# Nanobody designs against a Bacillus sporulation sigma factor-processing peptidase

Target, the Bacillus sporulation sigma factor-processing peptidase (possibly a single domain): MGTSIYCNSAIGELLQNARECCDNVQLKTKKGLSKYLGITHERLTRIESGLSKPEFELAMDWCHATGAKLNQEAIKHVYGVGLPPTDPRLTQDVNLQLMNYIKQAEEGIAAAKEIMNLQVTTRSWKHDEK

Starting nanobody, numbered sequentially along the chain: QVQLVESGGGLVQPGGRLRLSCAASGFDGPIISMQWYRQSPGTERELVAAINLRTGRTDYGDSVKGRFTISRDNAKTTVYLEMNSLKPEDTATYYCSAFTIEGDYWGRGTQVTVSS

The predicted pose of the binder on its target:
């Protein structure tokens, strides 16, 4: 349904960014990283495009291999790992904290996209229209 | 001296089965992953199966998924390719490859021919 597709696209973008920003030139390529992870180039491409959701362990392996610690934490939030337990008696307060946590993860994804755009394209001097 | 030696190829009828082996020796450091590739004359080399030797994670090309199985021995020095339900289009030279931090290493290949 909607959240599943949205989450797969976000995971794919974070993992693509992790690979593209990697210092290891062999792991920076789809071919090299797919060999490292023991998956096909096609599967890696589908994951980055959001067409396939990786297992949590594969996503963590990917982030560890590429040294992408910030991306790793954002992905943990998307998978719901480490979320605080919910208590129905305190659902309003816990839900608010959960939404803030999700918002922080989404802002991390947006920041990673901006860093990637600055690294890949020439300077874009205008994003703001007021 | 680094070596990858494939064995187990041969002639088999359609619907048959074969088991390929690739023995790795002479590596100074750990092998991160191993792959099977295949190539028919006049075509590009095609990835058939991959295995990460640390985690055991496997993956397969679409044309062989469900028919082929890659595995490793306990010592992680030999990988296998179990090929079931073989088709004439599986006819190719099969190559073993090892990925290390220093780069790729390749075997000499073993011929598999599927013909009635």
């Amino acid at each position: 349904m909607g959240t599943s597709i949205y989450c797969n696209s976000a995971i794919g973008e974070l993992l693509q960014n992790a690979r593209e920003c990697c210092d290891n030139v062999q792991l920076k390529t789809k071919k090299g990283l797919s060999k490292y992870l023991g998956i096909t180039h096609e599967r890696l491409t589908r994951i980055e495009s959001g067409l396939s959701k990786p297992e949590f362990e594969l996503a963590m392996d990917w982030c560890h291999a590429t040294g992408a610690k910030l991306n790793q934490e954002a992905i943990k939030h998307v998978y719901g790992v480490g979320l605080p337990p919910t208590d129905p008696r305190l659902t309003q307060d816990v839900n608010l904290q959960l939404m803030n946590y999700i918002k922080q993860a989404e802002e991390g994804i947006a920041a990673a996209k901006e860093i990637m755009n600055l690294q890949v394209t020439t300077r874009s001097w205008k994003h703001d229209e007021k | 001296q680094v070596q990858l030696v494939e064995s187990g190829g041969g002639l088999v009828q359609p619907g048959g089965r074969l088991r390929l082996s690739c023995a790795a020796s002479g590596f100074d450091g750990p092998i991160i992953s191993m792959q099977w590739y295949r190539q028919s004359p006049g075509t590009e080399r095609e990835l058939v199966a991959a295995i990460n030797l640390r985690t055991g994670r496997t993956d397969y090309g679409d044309s062989v998924k469900g028919r082929f199985t890659i595995s490793r021995d306990n010592a992680k020095t030999t990988v296998y390719l179990e090929m079931n339900s073989l088709k004439p289009e599986d006819t190719a030279t099969y190559y073993c490859s090892a990925f290390t931090i220093e780069g790729d290493y390749w075997g000499r290949g073993t011929q598999v021919t599927v013909s009635s």

All structures and outcomes described here came from computational predictions, and none was measured experimentally.

## 1. R57F

The starting nanobody was the first reference. Its CDR2 residue R57 hydrogen-bonded to the backbone of target L37, packed against I39 and L58, and formed a salt bridge with D61. R57F yielded a much looser predicted binder, with no reliable docking arrangement. Phenylalanine can pack against hydrophobic residues, but it probably could not make up for arginine's charge and hydrogen bonding.

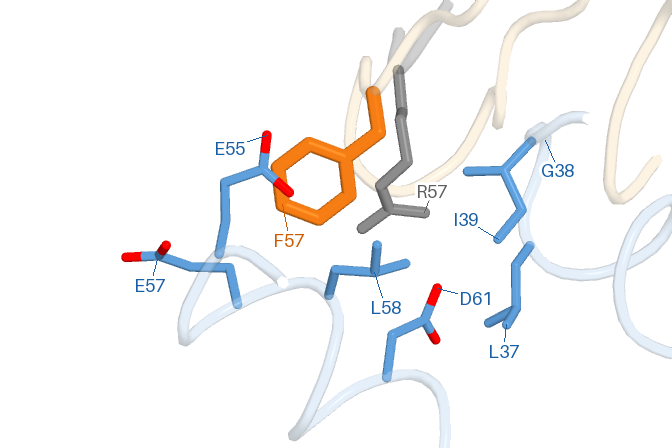
R57F beside target L37, I39, L58 and D61, with the old side chain in gray, the new one in orange and target residues in blue. Dashes in these pictures mark polar contacts in a single prediction; the description keeps to bonds found in a majority of the models.

## 2. N52L and R57K

This design paired R57K with N52L, also in CDR2, where the asparagine had hydrogen-bonded to the backbone of target Y36 and rested against L37. Predicted affinity decreased sharply relative to the reference, and the binder's placement became uncertain. Leucine has no hydrogen-bonding side chain, and lysine keeps the charge but lacks arginine's broad guanidinium group. Either could have been responsible.

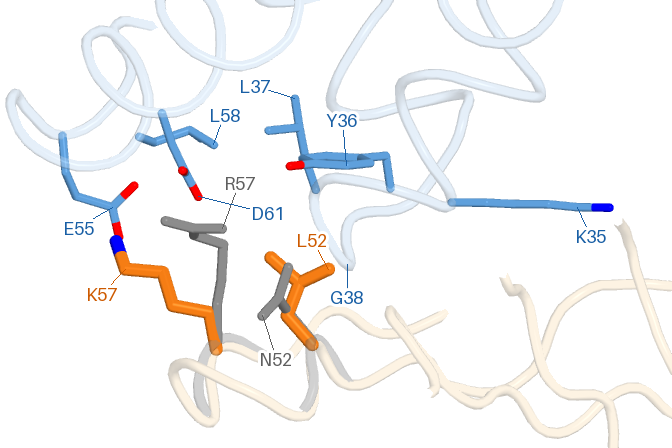
N52L and R57K overlaid on the reference pose, near target Y36, L37, L58 and D61.

## 3. S33N

In CDR1, S33 hydrogen-bonded to the backbone of target K35. In the prediction, S33N appeared to compromise binding severely, leaving no trustworthy model of the complex. Asparagine is also polar, so its extra bulk so near the target backbone was the likelier problem.

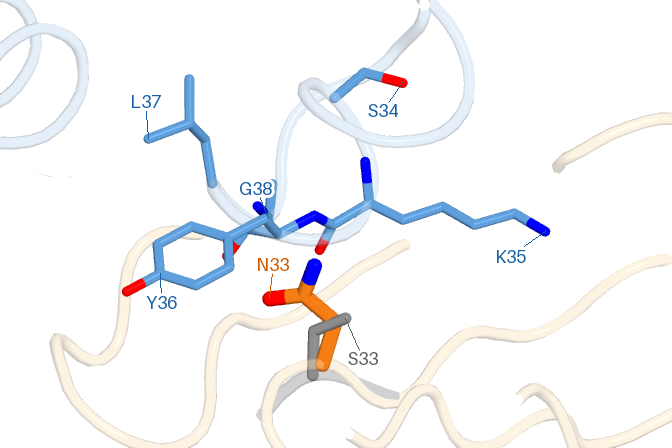
S33N overlaid on the reference pose, alongside target S34, K35 and Y36.

## 4. S33Y

S33Y put an aromatic ring in place of the same serine, the partner of the target's K35 backbone. The result was predicted to be a far poorer binder than the reference and could not be placed with confidence. Tyrosine retains a hydroxyl but holds it much farther out, which again suggested a shortage of room.

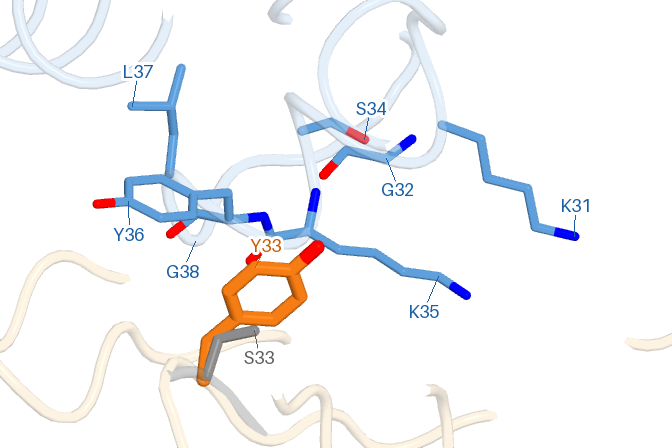
S33Y overlaid on the reference pose, with target K31 through G38.

## 5. D59F

Binder D59, in CDR2, packed against target I39, T40 and R43 and hydrogen-bonded to both the backbone and side chain of T40. D59F greatly lowered predicted affinity, and no convincing complex emerged. A phenyl ring cannot accept those hydrogen bonds, so the substitution probably removed a polar anchor on this target loop.

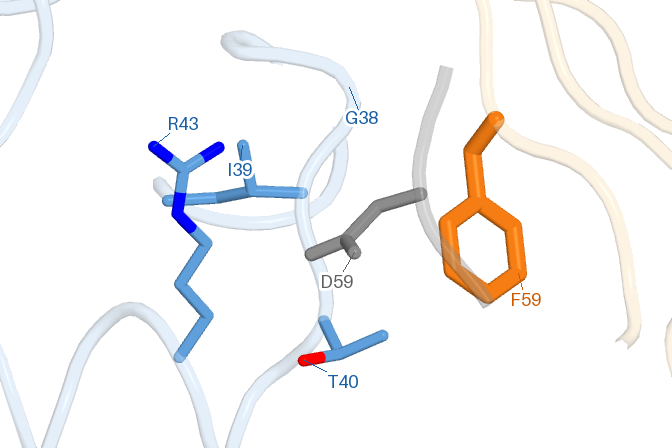
D59F next to target G38, I39, T40 and R43.

## 6. A50N

A50, in CDR2, only packed against target G38. A50N yielded a tighter predicted binder and became the reference.

N50 kept the G38 contact and added hydrogen bonds to the backbone of target S34, K35 and I39. Elsewhere, binder D59 gained a backbone-to-backbone hydrogen bond with G38, and F99 gained packing against L27. Binder N52 stopped packing against L37, and D104 against K35. An amide both donates and accepts hydrogen bonds, which probably suited the exposed backbone where the target's helix gives way to a loop.

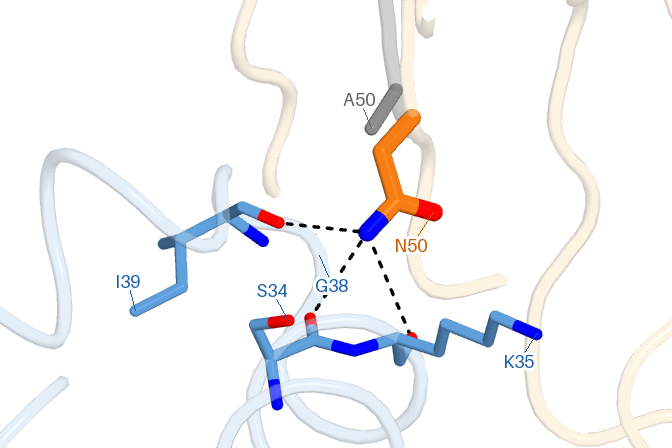
A50N among target S34, K35, G38 and I39.

## 7. F99E and E102Y

F99E and E102Y both altered CDR3. F99 had packed against target Q26, L27, G32, K35 and Y36, while E102 only grazed Q26. Modelled affinity fell far below that of the reference, with no dependable binding position. Putting a charge in place of a well-packed ring was the more plausible cause, although neither substitution was tried alone.

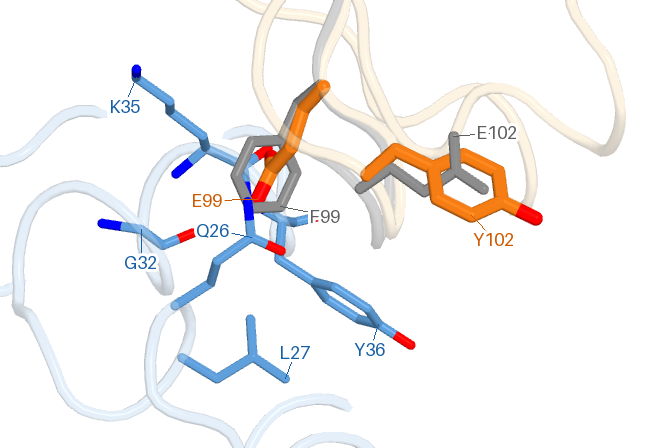
F99E and E102Y overlaid on the reference pose, with target Q26, L27, G32, K35 and Y36.

## 8. R57L

R57L placed a branched hydrocarbon where the binder's arginine had engaged target L37, I39, L58 and D61. It appeared to weaken predicted binding greatly, and the docking was unresolved. As with phenylalanine, hydrophobic character seemed insufficient without a group able to bond to the L37 backbone and pair with D61.

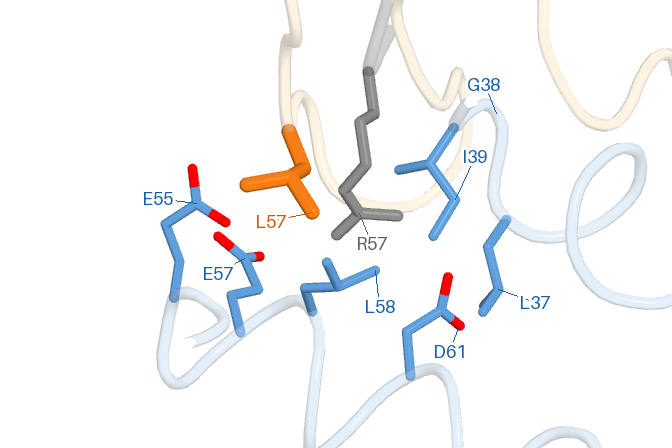
R57L near target L37, I39, L58 and D61.

## 9. I101L

I101, in CDR3, made only marginal contact with target Q26. With I101L, the design was predicted to be a better binder than the reference and took its place, carrying A50N forward.

L101 made a backbone hydrogen bond to Q26 and packed against target Y36. Leucine branches farther from the backbone than isoleucine, which may have let the loop settle closer while the side chain reached the aromatic ring.

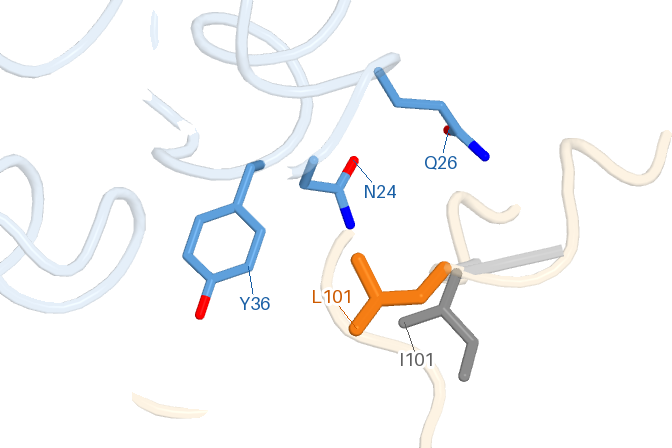
I101L beside target N24, Q26 and Y36.

## 10. R57A and D104Y

R57A trimmed away the binder side chain that spanned target L37, I39, L58 and D61. It came with D104Y, at a CDR3 aspartate that formed a salt bridge with target K35. Together they lowered predicted affinity steeply and left the binder without a credible pose. Both removed a charge pairing, but the earlier results at position 57 suggested that R57A might have been enough, so the effect of D104Y remained unknown.

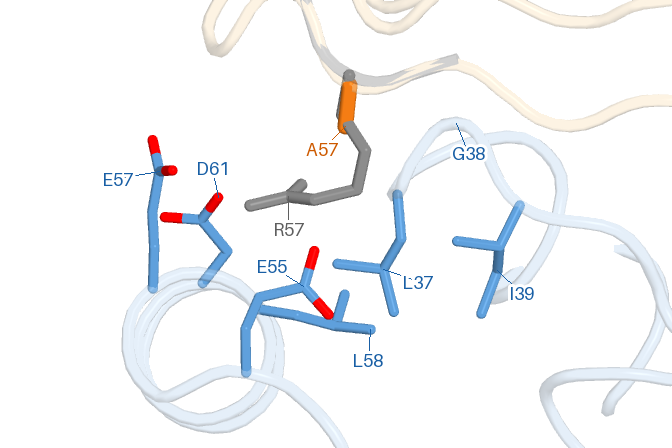
R57A overlaid on the reference pose, near target L37, I39, L58 and D61.

## 11. I51S

I51, in CDR2, lay at the margin of the interface and just brushed target G38. I51S yielded a much looser predicted binder.

S51 brushed G38 in the same way, but binder D59 lost its backbone hydrogen bond to that residue. The direct contacts did little to explain so large a drop. Isoleucine here usually packs into the nanobody's own fold, so it may have been holding CDR2 in shape.

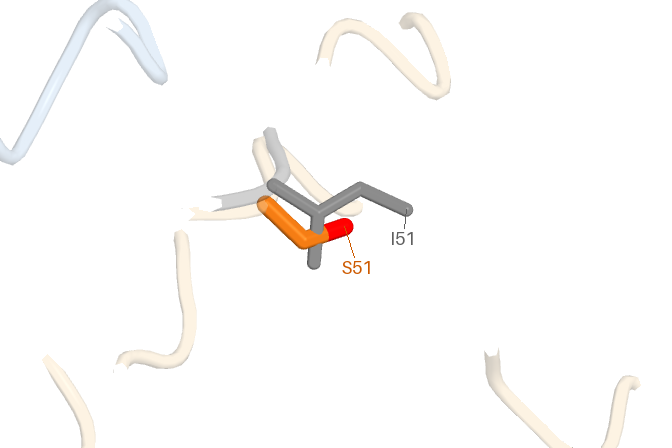
I51S in the binder, with no target residue close enough to be drawn.

## 12. S33K and G103D

S33K replaced the CDR1 serine bonded to the backbone of target K35, and G103D replaced a CDR3 glycine that scarcely reached Q26. Predicted affinity decreased greatly relative to the reference, and no well-defined complex was found. Lysine fitted the pattern of larger residues faring poorly at position 33, though losing glycine's flexibility could also have mattered.

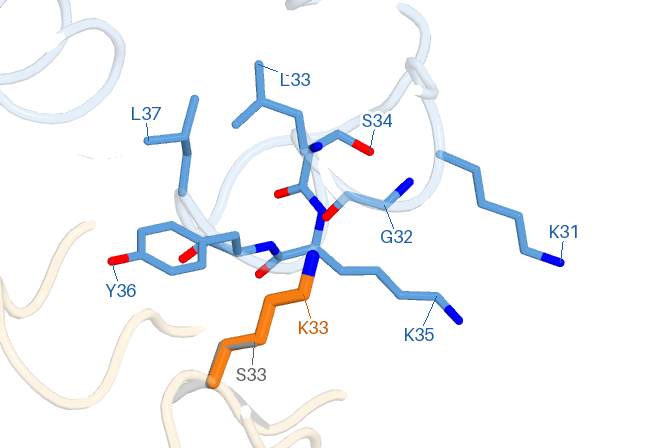
S33K overlaid on the reference pose, with target K31 through L37.

## 13. R54K and T58D

R54K and T58D both lay in CDR2, where R54 formed a salt bridge with target D61 and T58 lightly touched G38. The pair appeared to boost predicted binding, and this design became the reference, retaining A50N and I101L.

K54 had no persistent target contact, and D58 remained at the fringe of G38. The contacts did not explain the gain, and neither substitution could be credited alone. The R54 salt bridge was apparently dispensable in this combination, perhaps because R57 still paired with D61.

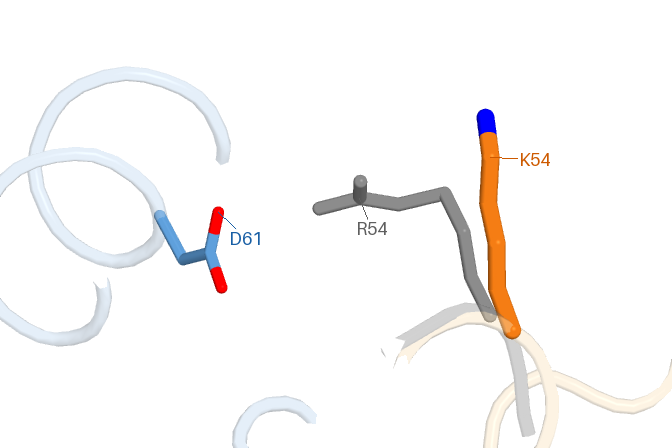
R54K shown with target D61.

## 14. R57E

R57E reversed the charge of the binder residue that bonded to the target's L37 backbone, packed against I39 and L58, and paired with D61. It was predicted to be a far poorer binder than the reference.

E57 still packed against I39 and found a salt bridge with target R43, but lost the L37, L58 and D61 contacts. The new pairing apparently could not replace arginine's combination of reach, hydrogen-bond donation and positive charge.

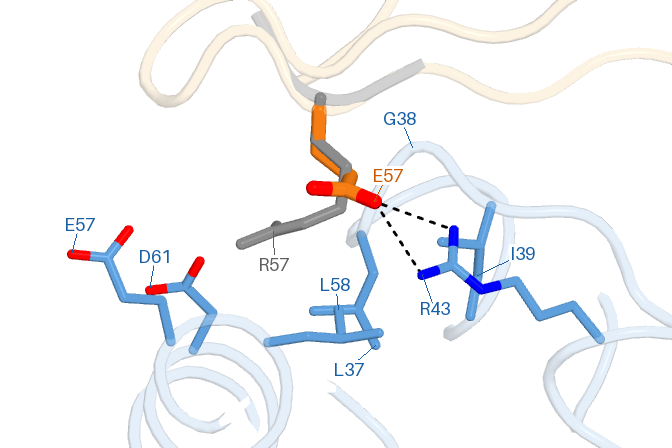
Binder R57E among target L37, I39, R43, L58 and D61.

## 15. S33E

S33E introduced an acid at the binder serine that hydrogen-bonded to the backbone of target K35. It lowered predicted affinity substantially.

E33 packed against K35 and formed a salt bridge with it, but the pose shifted. Binder N52 gained a hydrogen bond to the K35 backbone, L101 a backbone hydrogen bond to N24, and D104 a hydrogen bond to Q26. Meanwhile, binder N50 lost its bonds to the S34 and K35 backbone, and framework L47 lost its packing against T40. The longer side chain probably displaced the binder, costing more than the new contacts returned.

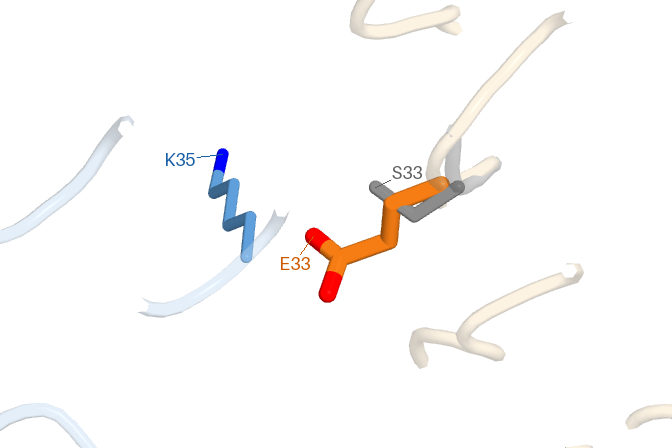
S33E beside target K35, with the reference binder overlaid on the variant's pose.

## Final design and target preferences

Design 13 was the best overall, combining A50N, R54K, T58D and I101L. It was predicted to bind far better than the starting nanobody, with a confidently modelled interface.

Final sequence: QVQLVESGGGLVQPGGRLRLSCAASGFDGPIISMQWYRQSPGTERELVANINLKTGRDDYGDSVKGRFTISRDNAKTTVYLEMNSLKPEDTATYYCSAFTLEGDYWGRGTQVTVSS

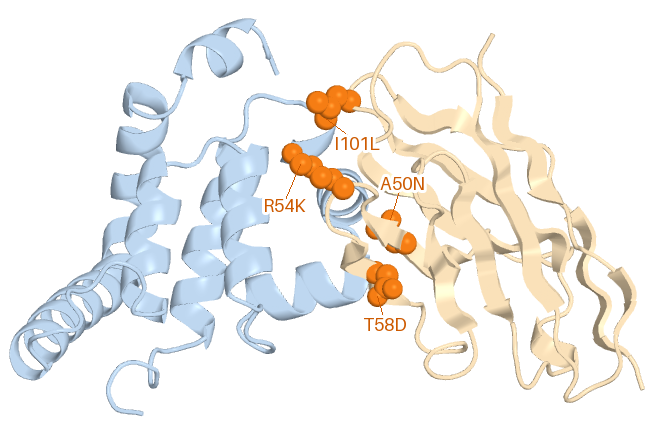
The final complex, with the target in pale blue, the binder in pale orange and side chains that differ from the start as orange spheres.

The predictions favored precise hydrogen bonding to the target backbone from S34 to T40. On the binder, this meant a small serine at 33, asparagine at 50 and aspartate at 59, with N52 also contributing a bond. Arginine was preferred at 57, where it joined a backbone bond and hydrophobic packing to a salt bridge with target D61.

The modelled interface also rested on hydrophobic packing around target L27 and Y36, supplied by binder F99 and L101, with I32 joining at Y36. The CDR3 backbone bonded to target Q26, and binder D104 paired with target K35. The side chains at 52, 99 and 104 were never varied alone, so their individual importance was less certain.

The predictions argued against enlarging S33, replacing R57, putting a hydrophobic ring at 59, or swapping the largely noncontacting I51 for a small polar residue. They also disfavored new salt bridges that came at the expense of existing hydrogen bonds to the target backbone.